The target was a HIT family protein from Bacillaceae.

Target sequence: MLAKHKGHVLVVPNQHFDNIYELPLEYATEIHRAAQLTAFAMKDTYRCDGITTRQHNEPAGSQDVWHYHLHVYPRYKRDLFYFTKGFQTNPDKRVIYA

Starting binder sequence: MEKKLTLIFIDIKFKKEGLEEKALKIKEELEKRFPNAVFLSVEIEPGEDYGDVIIHIWIYDLSEEEKKEAKKFIKKLAKLFDPEEVIVKFYEN

Predicted structure:
Amino acid sequence: MLAKHKGHVLVVPNQHFDNIYELPLEYATEIHRAAQLTAFAMKDTYRCDGITTRQHNEPAGSQDVWHYHLHVYPRYKRDLFYFTKGFQTNPDKRVIYA
Amino acid sequence: MEKKLTLIFIDIKFKKEGLEEKALKIKEELEKRFPNAVFLSVEIEPGEDYGDVIIHIWIYDLSEEEKKEAKKFIKKLAKLFDPEEVIVKFYEN
């Protein structure tokens, strides 16, 4: 169940933009293009049942790091994704800027 | 005419000792080898006895010959750290 978060990926631009309000469309296009390939790789490698993408804006939108990042999660039937209190990414273990 | 975006997906399984140090060294070498990557991510998935270093490299216009060269480089690089398993796959859009 907790192992079902394996392979969670953040797609992050190498320039600073706070969130959806500042992200230029050119960057948004590239980020989503990269996310699509990531989803293909997750389906092929982890044999997950689905993919969730998420991006957060402002504290009420669950934004805690003020640098745009798109989450890509492999999902599994009954994985309790929305009910897990320990559901948080650790940014220092994740995406490295290019 | 659209450019082709390639994802190089890499999953290297190691014994857990020194996993973070291995991941950082591998990241540094991959950044040097692929300076034109649009995005590069390194994730560590620790386990009880083993852990995985998972790397995604997104690159435009990677030819079939360059894919073969990249795969050889990545496998040789991983071997320096005594891996249990090395997976390298390519995806494109």
């Amino acid at each position: 169940m907790l192992a079902k978060h394996k392979g969670h990926v953040l797609v992050v631009p190498n320039q600073h933009f706070d969130n959806i309000y500042e992200l230029p469309l050119e960057y948004a296009t590239e980020i989503h293009r990269a996310a699509q390939l990531t989803a293909f790789a997750m389906k092929d490698t982890y044999r997950c049942d689905g993919i969730t993408t998420r991006q957060h804006n402002e504290p009420a939108g669950s934004q805690d790091v003020w640098h745009y990042h798109l989450h890509v999660y492999p999902r599994y039937k009954r994985d309790l994704f929305y009910f897990t209190k320990g559901f948080q990414t650790n940014p220092d273990k994740r995406v490295i800027y290019a | 005419m659209e450019k082709k975006l390639t994802l190089i997906f890499i999953d290297i399984k190691f014994k857990k000792e020194g996993l973070e140090e291995k991941a950082l060294k591998i990241k540094e070498e991959l950044e040097k080898r692929f300076p034109n990557a649009v995005f590069l991510s390194v994730e560590i998935e620790p386990g009880e006895d083993y852990g995985d270093v998972i790397i995604h490299i997104w690159i435009y216009d990677l030819s079939e010959e360059e894919k073969k060269e990249a795969k050889k480089f990545i496998k040789k690089l991983a071997k320096l750290f005594d891996p249990e398993e090395v997976i390298v796959k390519f995806y494109e859009n």

All structures and binding effects here were predicted from modelled interfaces, not measured.

The first mutant put arginine in place of the binder's Lys3 and alanine in place of Glu45. Lys3 had made a backbone hydrogen bond to target Arg33, while strand residue Glu45 had touched target Lys6, bonded to the Gly7 backbone and formed a salt bridge with Arg94. The mutant was predicted to bind far more tightly and became the reference, the design to beat. Arg3 kept the backbone bond, Ala45 retained only Lys6, and binder Glu43 and Phe39 reached target Gly7 and Pro13, respectively. A smaller residue at 45 may have let the strand settle, though neither replacement was tested alone.

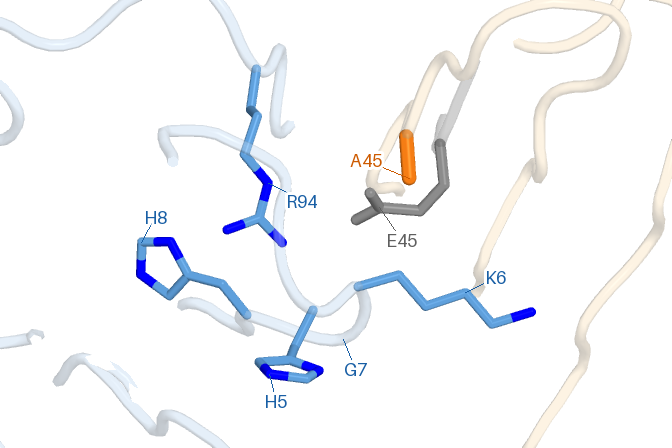
Alanine in place of binder Glu45 near target Lys6, Gly7 and Arg94, with the old side chain gray, the new one orange and target residues blue. Here and below, any dashes link polar atoms that lie close in one sampled model; the text counts only contacts that most of the models share.

Next came asparagine in place of binder Asp52, a strand residue salt-bridged to target Lys6, and lysine in place of Glu65, a helix residue without lasting target contact. Binding was predicted to improve, and this pair joined the reference. Asn52 still lay against Lys6, binder Asp11 gained a hydrogen bond to target Tyr46, and binder Glu43 left target Gly7. The salt bridge seemed dispensable, but the gain could not be assigned to either replacement.

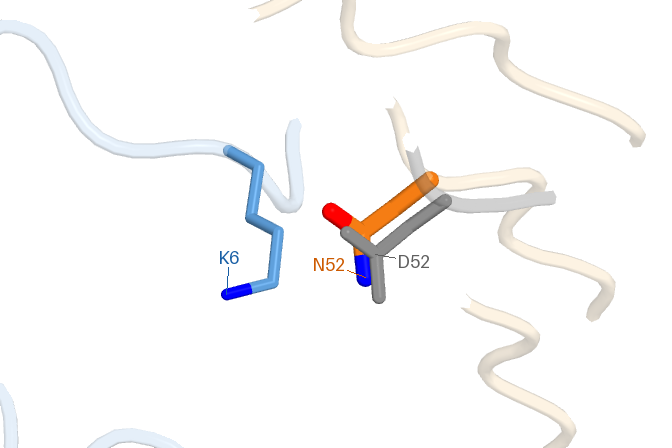
Asparagine in place of binder Asp52 beside target Lys6.

Glutamine in place of binder Lys13, which had no regular target partner, was combined with phenylalanine in place of Trp58. This strand tryptophan had covered target Val9, Val11 and Ala34 and hydrogen-bonded to the Ala34 backbone. The mutant was predicted to bind more weakly. Phe58 touched Ala34 and Leu37, and binder Phe39 lost target Val11, Val12 and Glu30. Phenylalanine is smaller and lacks the indole NH, which plausibly loosened this patch.

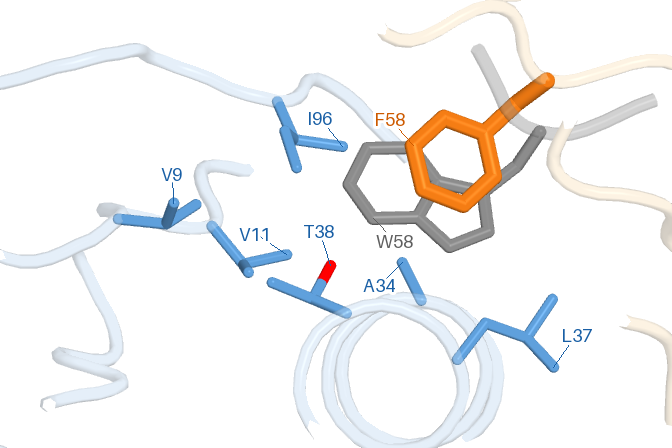
Phenylalanine in place of binder Trp58 among target Val9, Val11, Ala34 and Leu37.

Another mutant carried glutamate in place of binder Ser41 and tryptophan in place of Ile44, both in the second strand. Ser41 had hydrogen-bonded to the backbone of target Leu10, and Ile44 had grazed target Lys93. The pair was predicted to impair binding severely. No reliable binding geometry emerged; either larger side chain might have crowded the strand away from the target.

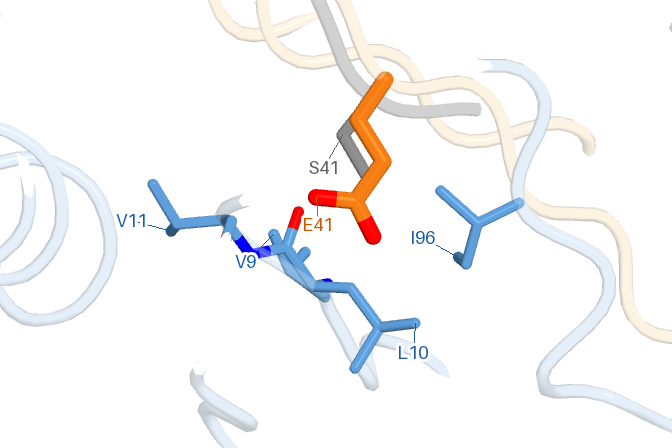
Glutamate in place of binder Ser41, overlaid on the reference pose near target Val9, Leu10 and Val11.

Valine in place of binder Phe39 was tried with leucine in place of Ile44. In contrast to the glancing contact of Ile44, Phe39 had spanned target Val11, Val12, Pro13, Glu30, Ile31 and Ala34. Much weaker binding was predicted. The binder could not be placed with confidence, perhaps because valine was too short to fill this largely hydrophobic site, although Leu44 may have contributed.

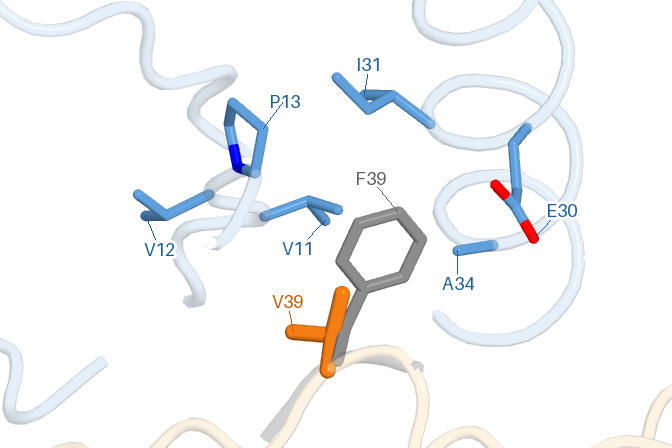
Valine in place of binder Phe39, overlaid on the reference pose among target Val11, Pro13, Ile31 and Ala34.

Valine then went in place of binder Asp11, the first-strand partner of target Tyr46, and glutamate in place of Pro46, which had only brushed target Lys93. This mutant was predicted to bind far more weakly. Its placement was uncertain, so the loss of a hydrogen bond could not be separated from the arrival of a new charge.

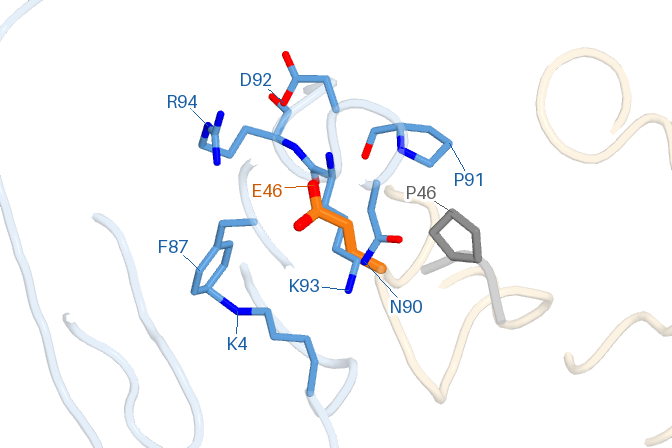
Glutamate in place of binder Pro46, overlaid on the reference pose near target Pro91, Asp92 and Lys93.

Glutamate in place of binder Pro46, at the fringe by target Lys93, was also tested alone. It was predicted to impair binding greatly. Glu46 lay close to target Asp92, and the binder shifted: its Phe39 left target Val11 for Val95, Ile96 and Tyr97, while its Phe9 and Asp11 lost target Tyr46. Repulsion between the acids was a likely cause, possibly compounded by losing proline's backbone rigidity.

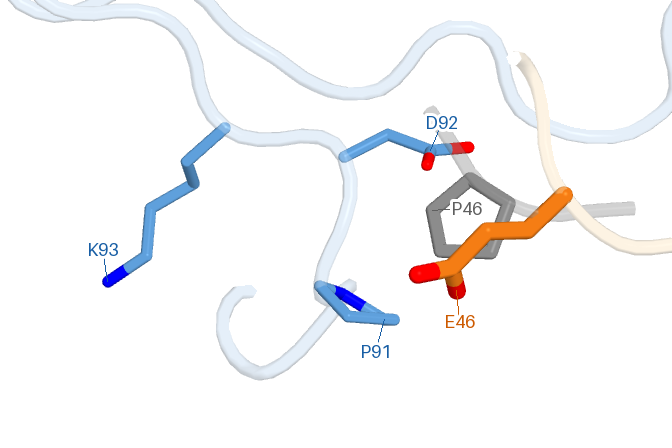
Glutamate in place of binder Pro46 beside target Pro91, Asp92 and Lys93.

The following mutant had valine in place of binder Leu5, a strand residue resting on target Arg33 and Leu37, and glycine in place of Lys27, a helix residue with no sustained target contact. It was predicted to bind much more weakly. No dependable pose was found. Valine may have fallen short of the target helix, or glycine may have destabilized the binder's own helix.

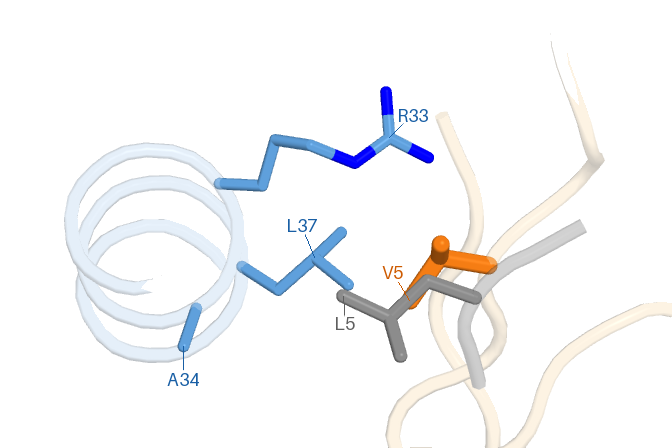
Valine in place of binder Leu5 near target Arg33, Ala34 and Leu37.

Aspartate in place of binder Asn52, next to target Lys6, was paired with phenylalanine in place of Trp58, the residue over target Val9, Val11 and Ala34. The combination was predicted to impair binding. Asp52 restored the salt bridge, but the binder moved, Phe58 met target Ala34, Leu37 and Ile96, and binder Phe39 again lost target Val11, Val12 and Glu30. The recovered charge pair apparently could not offset the disturbed packing.

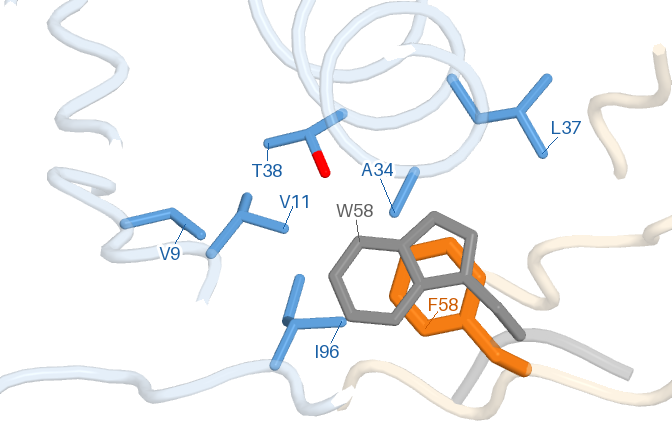
Phenylalanine in place of binder Trp58 near target Ala34, Leu37 and Ile96.

Two aromatic positions changed together, with asparagine in place of binder Phe9 and tyrosine in place of Phe39. Phe9 had lain across target Ala41, Thr45 and Tyr46, and Phe39 in the site around target Val11 and Ile31. Far weaker binding was predicted. The model settled on no convincing arrangement. Asparagine removed hydrophobic surface and tyrosine brought a hydroxyl into mostly nonpolar surroundings, so either could have been responsible.

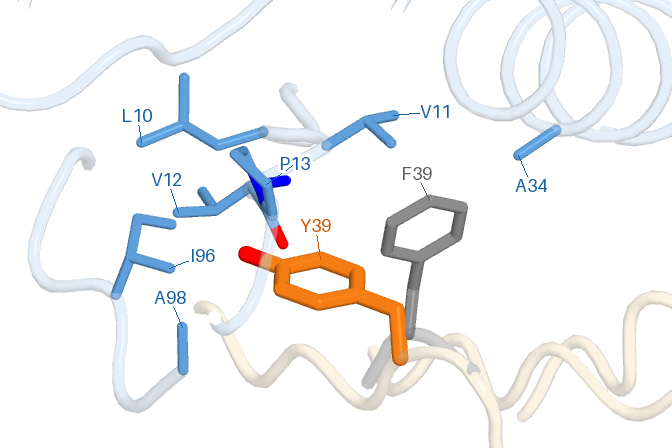
Tyrosine in place of binder Phe39, overlaid on the reference pose near target Val11, Val12, Pro13 and Ala34.

Leucine in place of binder Tyr60 accompanied valine in place of Tyr91. Both strand tyrosines had combined packing with hydrogen bonding, Tyr60 at target Glu30 and Tyr91 at target Asp44, with Phe40 and Ala41 under its ring. These replacements were predicted to impair binding heavily. There was no trustworthy pose to inspect, but shorter aliphatic side chains could offer neither the reach nor the hydrogen bonds.

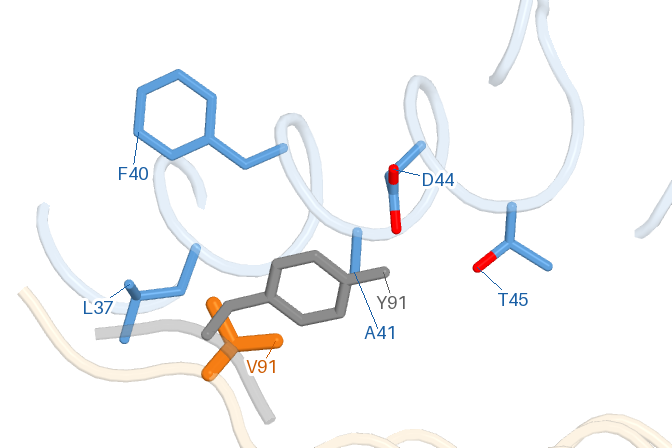
Valine in place of binder Tyr91 near target Phe40, Ala41 and Asp44.

Phenylalanine in place of binder Trp58 was then tested by itself, removing the indole that met target Val9, Val11 and Ala34. The mutant was predicted to bind far more weakly. Phe58 touched only Ala34 and Leu37, and in the shifted complex binder Phe39 lost target Val11 while binder Phe9 and Asp11 lost target Tyr46. This isolated the replacement as harmful and suggested that tryptophan's bulk and hydrogen bond positioned the whole sheet.

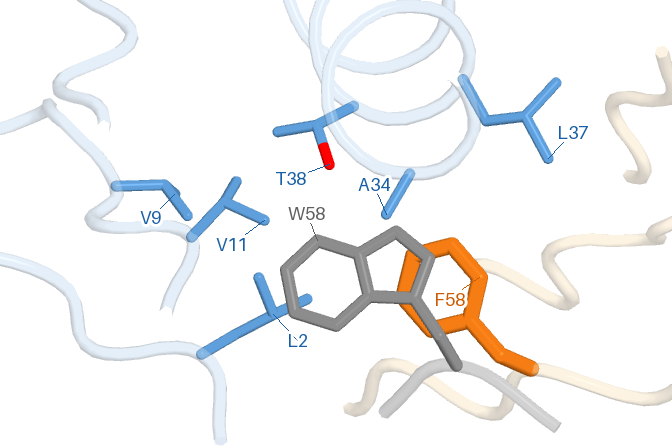
Phenylalanine in place of binder Trp58 with target Val9, Val11, Ala34 and Thr38.

Valine in place of binder Asp11, the hydrogen-bond partner of target Tyr46, also had a separate test. It was predicted to cause a large loss of binding. The complex was poorly defined, consistent with this end of the strand needing a polar anchor that valine could not supply.

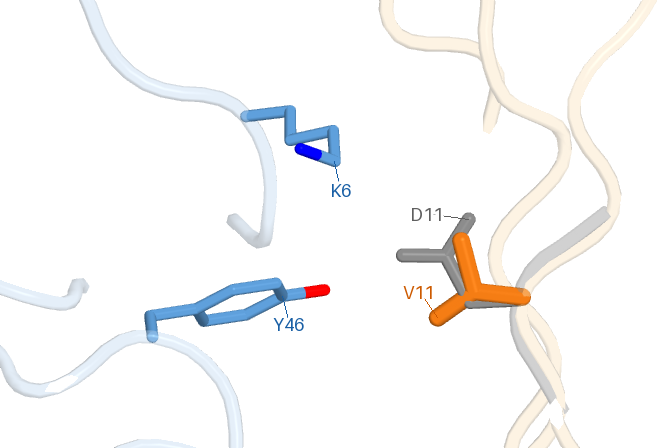
Valine in place of binder Asp11, overlaid on the reference pose near target Lys6 and Tyr46.

Leucine was put in place of binder Glu2, a loop residue with no persistent target contact. The prediction was for much weaker binding. No confident placement resulted, and the contacts offered no explanation.

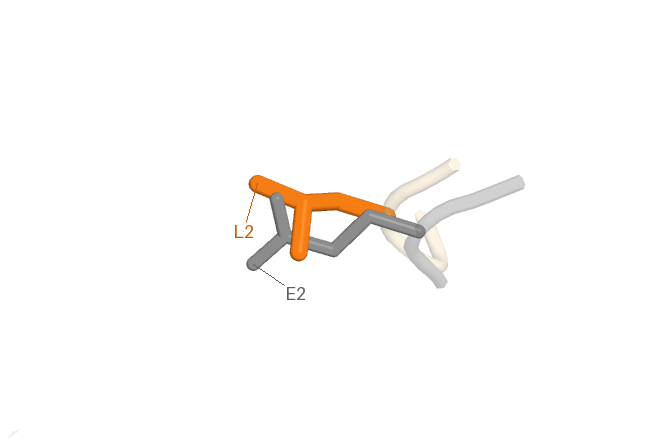
Leucine in place of binder Glu2, overlaid on the reference pose, with no target residue close enough to draw.

Histidine in place of binder Phe9 came with leucine in place of Lys89. Phe9 had covered target Ala41, Thr45 and Tyr46, while strand residue Lys89 had formed a salt bridge with target Asp44 and a hydrogen bond with Thr45. This mutant was predicted to bind more weakly. His9 kept only Thr45, Leu89 scarcely reached it, and binder Asp11 lost target Tyr46. Reduced nonpolar cover and the missing charge pair were both plausible causes.

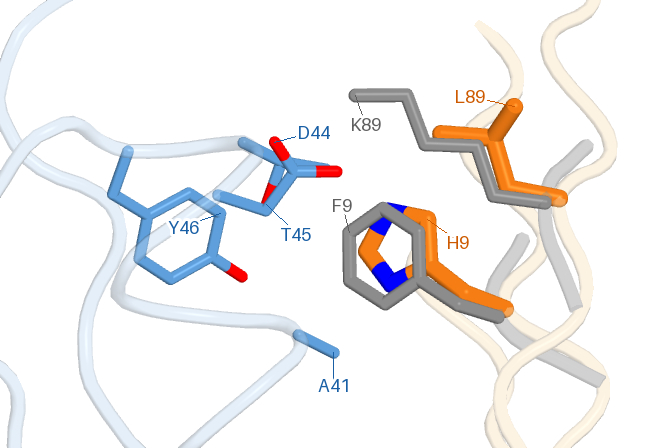
Histidine in place of binder Phe9 and leucine in place of Lys89 near target Ala41, Asp44, Thr45 and Tyr46.

Alanine was introduced in place of binder His56, a third-strand residue that had touched target Val9 and hydrogen-bonded to Thr38. It was predicted to improve binding greatly, and the mutant became the reference. Ala56 kept only Val9, but binder Leu7 now reached target Thr38, Phe9 reached Met42 and Asp11 nestled against Tyr46. Despite some lost contacts elsewhere, removing the imidazole probably let the first strand sit closer, which outweighed its hydrogen bond.

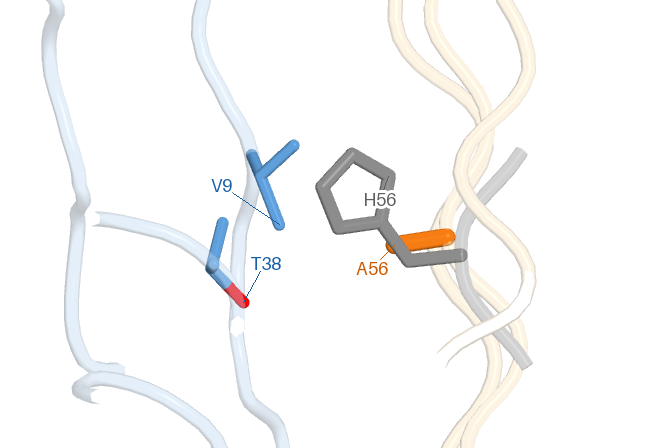
Alanine in place of binder His56 beside target Val9 and Thr38.

Isoleucine in place of binder Ser41, the partner of the target Leu10 backbone, was combined with tyrosine in place of Ala45, which now rested on target His5. The mutant was predicted to bind far more weakly. Ile41 met target Ile96, and Tyr45 touched target His5 and Gly7 and hydrogen-bonded to Arg94 and the His8 backbone. However, the serine's bond was gone, as were the close contacts just gained by binder Leu7, Phe9 and Asp11. The added bulk may have propped the sheet away from the target.

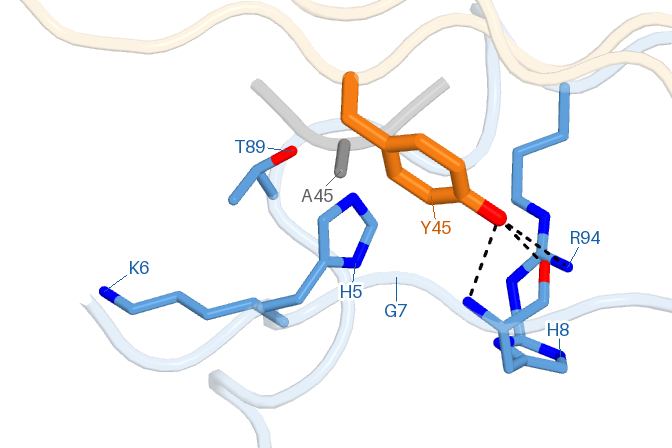
Tyrosine in place of binder Ala45 among target His5, Gly7, His8 and Arg94.

Arginine was tried in place of binder Tyr91, which had lain on target Ala41 and Asp44 and hydrogen-bonded to Asp44 and Thr45. Predicted binding was essentially unchanged, and the reference was kept. Arg91 rested on target Phe40 and Ala41 without those bonds, and binder Asn93 lost its bond to target Gln36. A long side chain covering the helix may have been enough here.

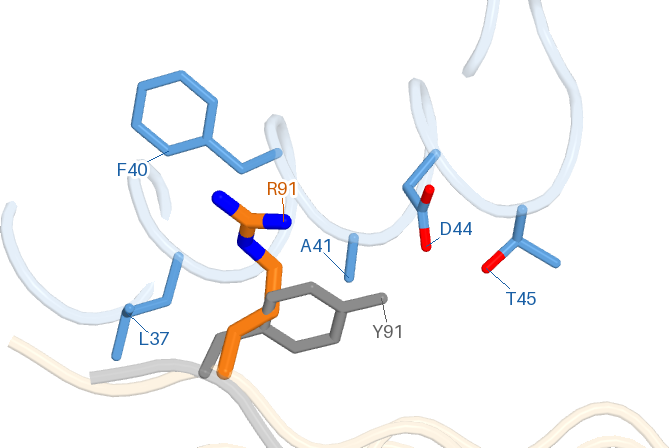
Arginine in place of binder Tyr91 near target Phe40, Ala41, Asp44 and Thr45.

The best design overall carried Arg3, Ala45, Asn52, Ala56 and Lys65. It had a confidently modelled interface and was predicted to bind far more tightly than the starting binder.

Final binder sequence: MERKLTLIFIDIKFKKEGLEEKALKIKEELEKRFPNAVFLSVEIAPGEDYGNVIIAIWIYDLSEKEKKEAKKFIKKLAKLFDPEEVIVKFYEN

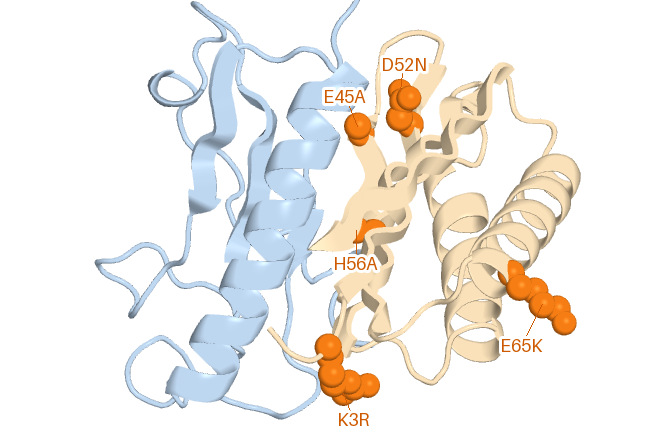
The final complex, with the target pale blue, the binder pale orange and side chains differing from the start as orange spheres.

The predictions favored a binder sheet lying close against the target's Val9 to Val11 strand and the helix from Glu30 to Tyr46. Single replacements gave the clearest support to tryptophan at binder position 58 over target Val9 and Ala34, a small residue at 56, and aspartate at 11 facing target Tyr46. Paired replacements suggested, less firmly, keeping the binder's hydrophobic Leu5, Phe9 and Phe39, its small Ser41 and Ala45, Tyr60 opposite target Glu30, and Lys89 opposite target Asp44. Binder position 91 accepted either tyrosine or arginine.

The predictions disfavored an acid at binder position 46 near target Asp92, a smaller ring at 58, valine at 11 and, for no evident reason, leucine at 2. Added bulk along the second strand also fared poorly, though only in combinations. Overall, they favored a close fit of the sheet over extra hydrogen bonds or salt bridges from side chains that might hold it away.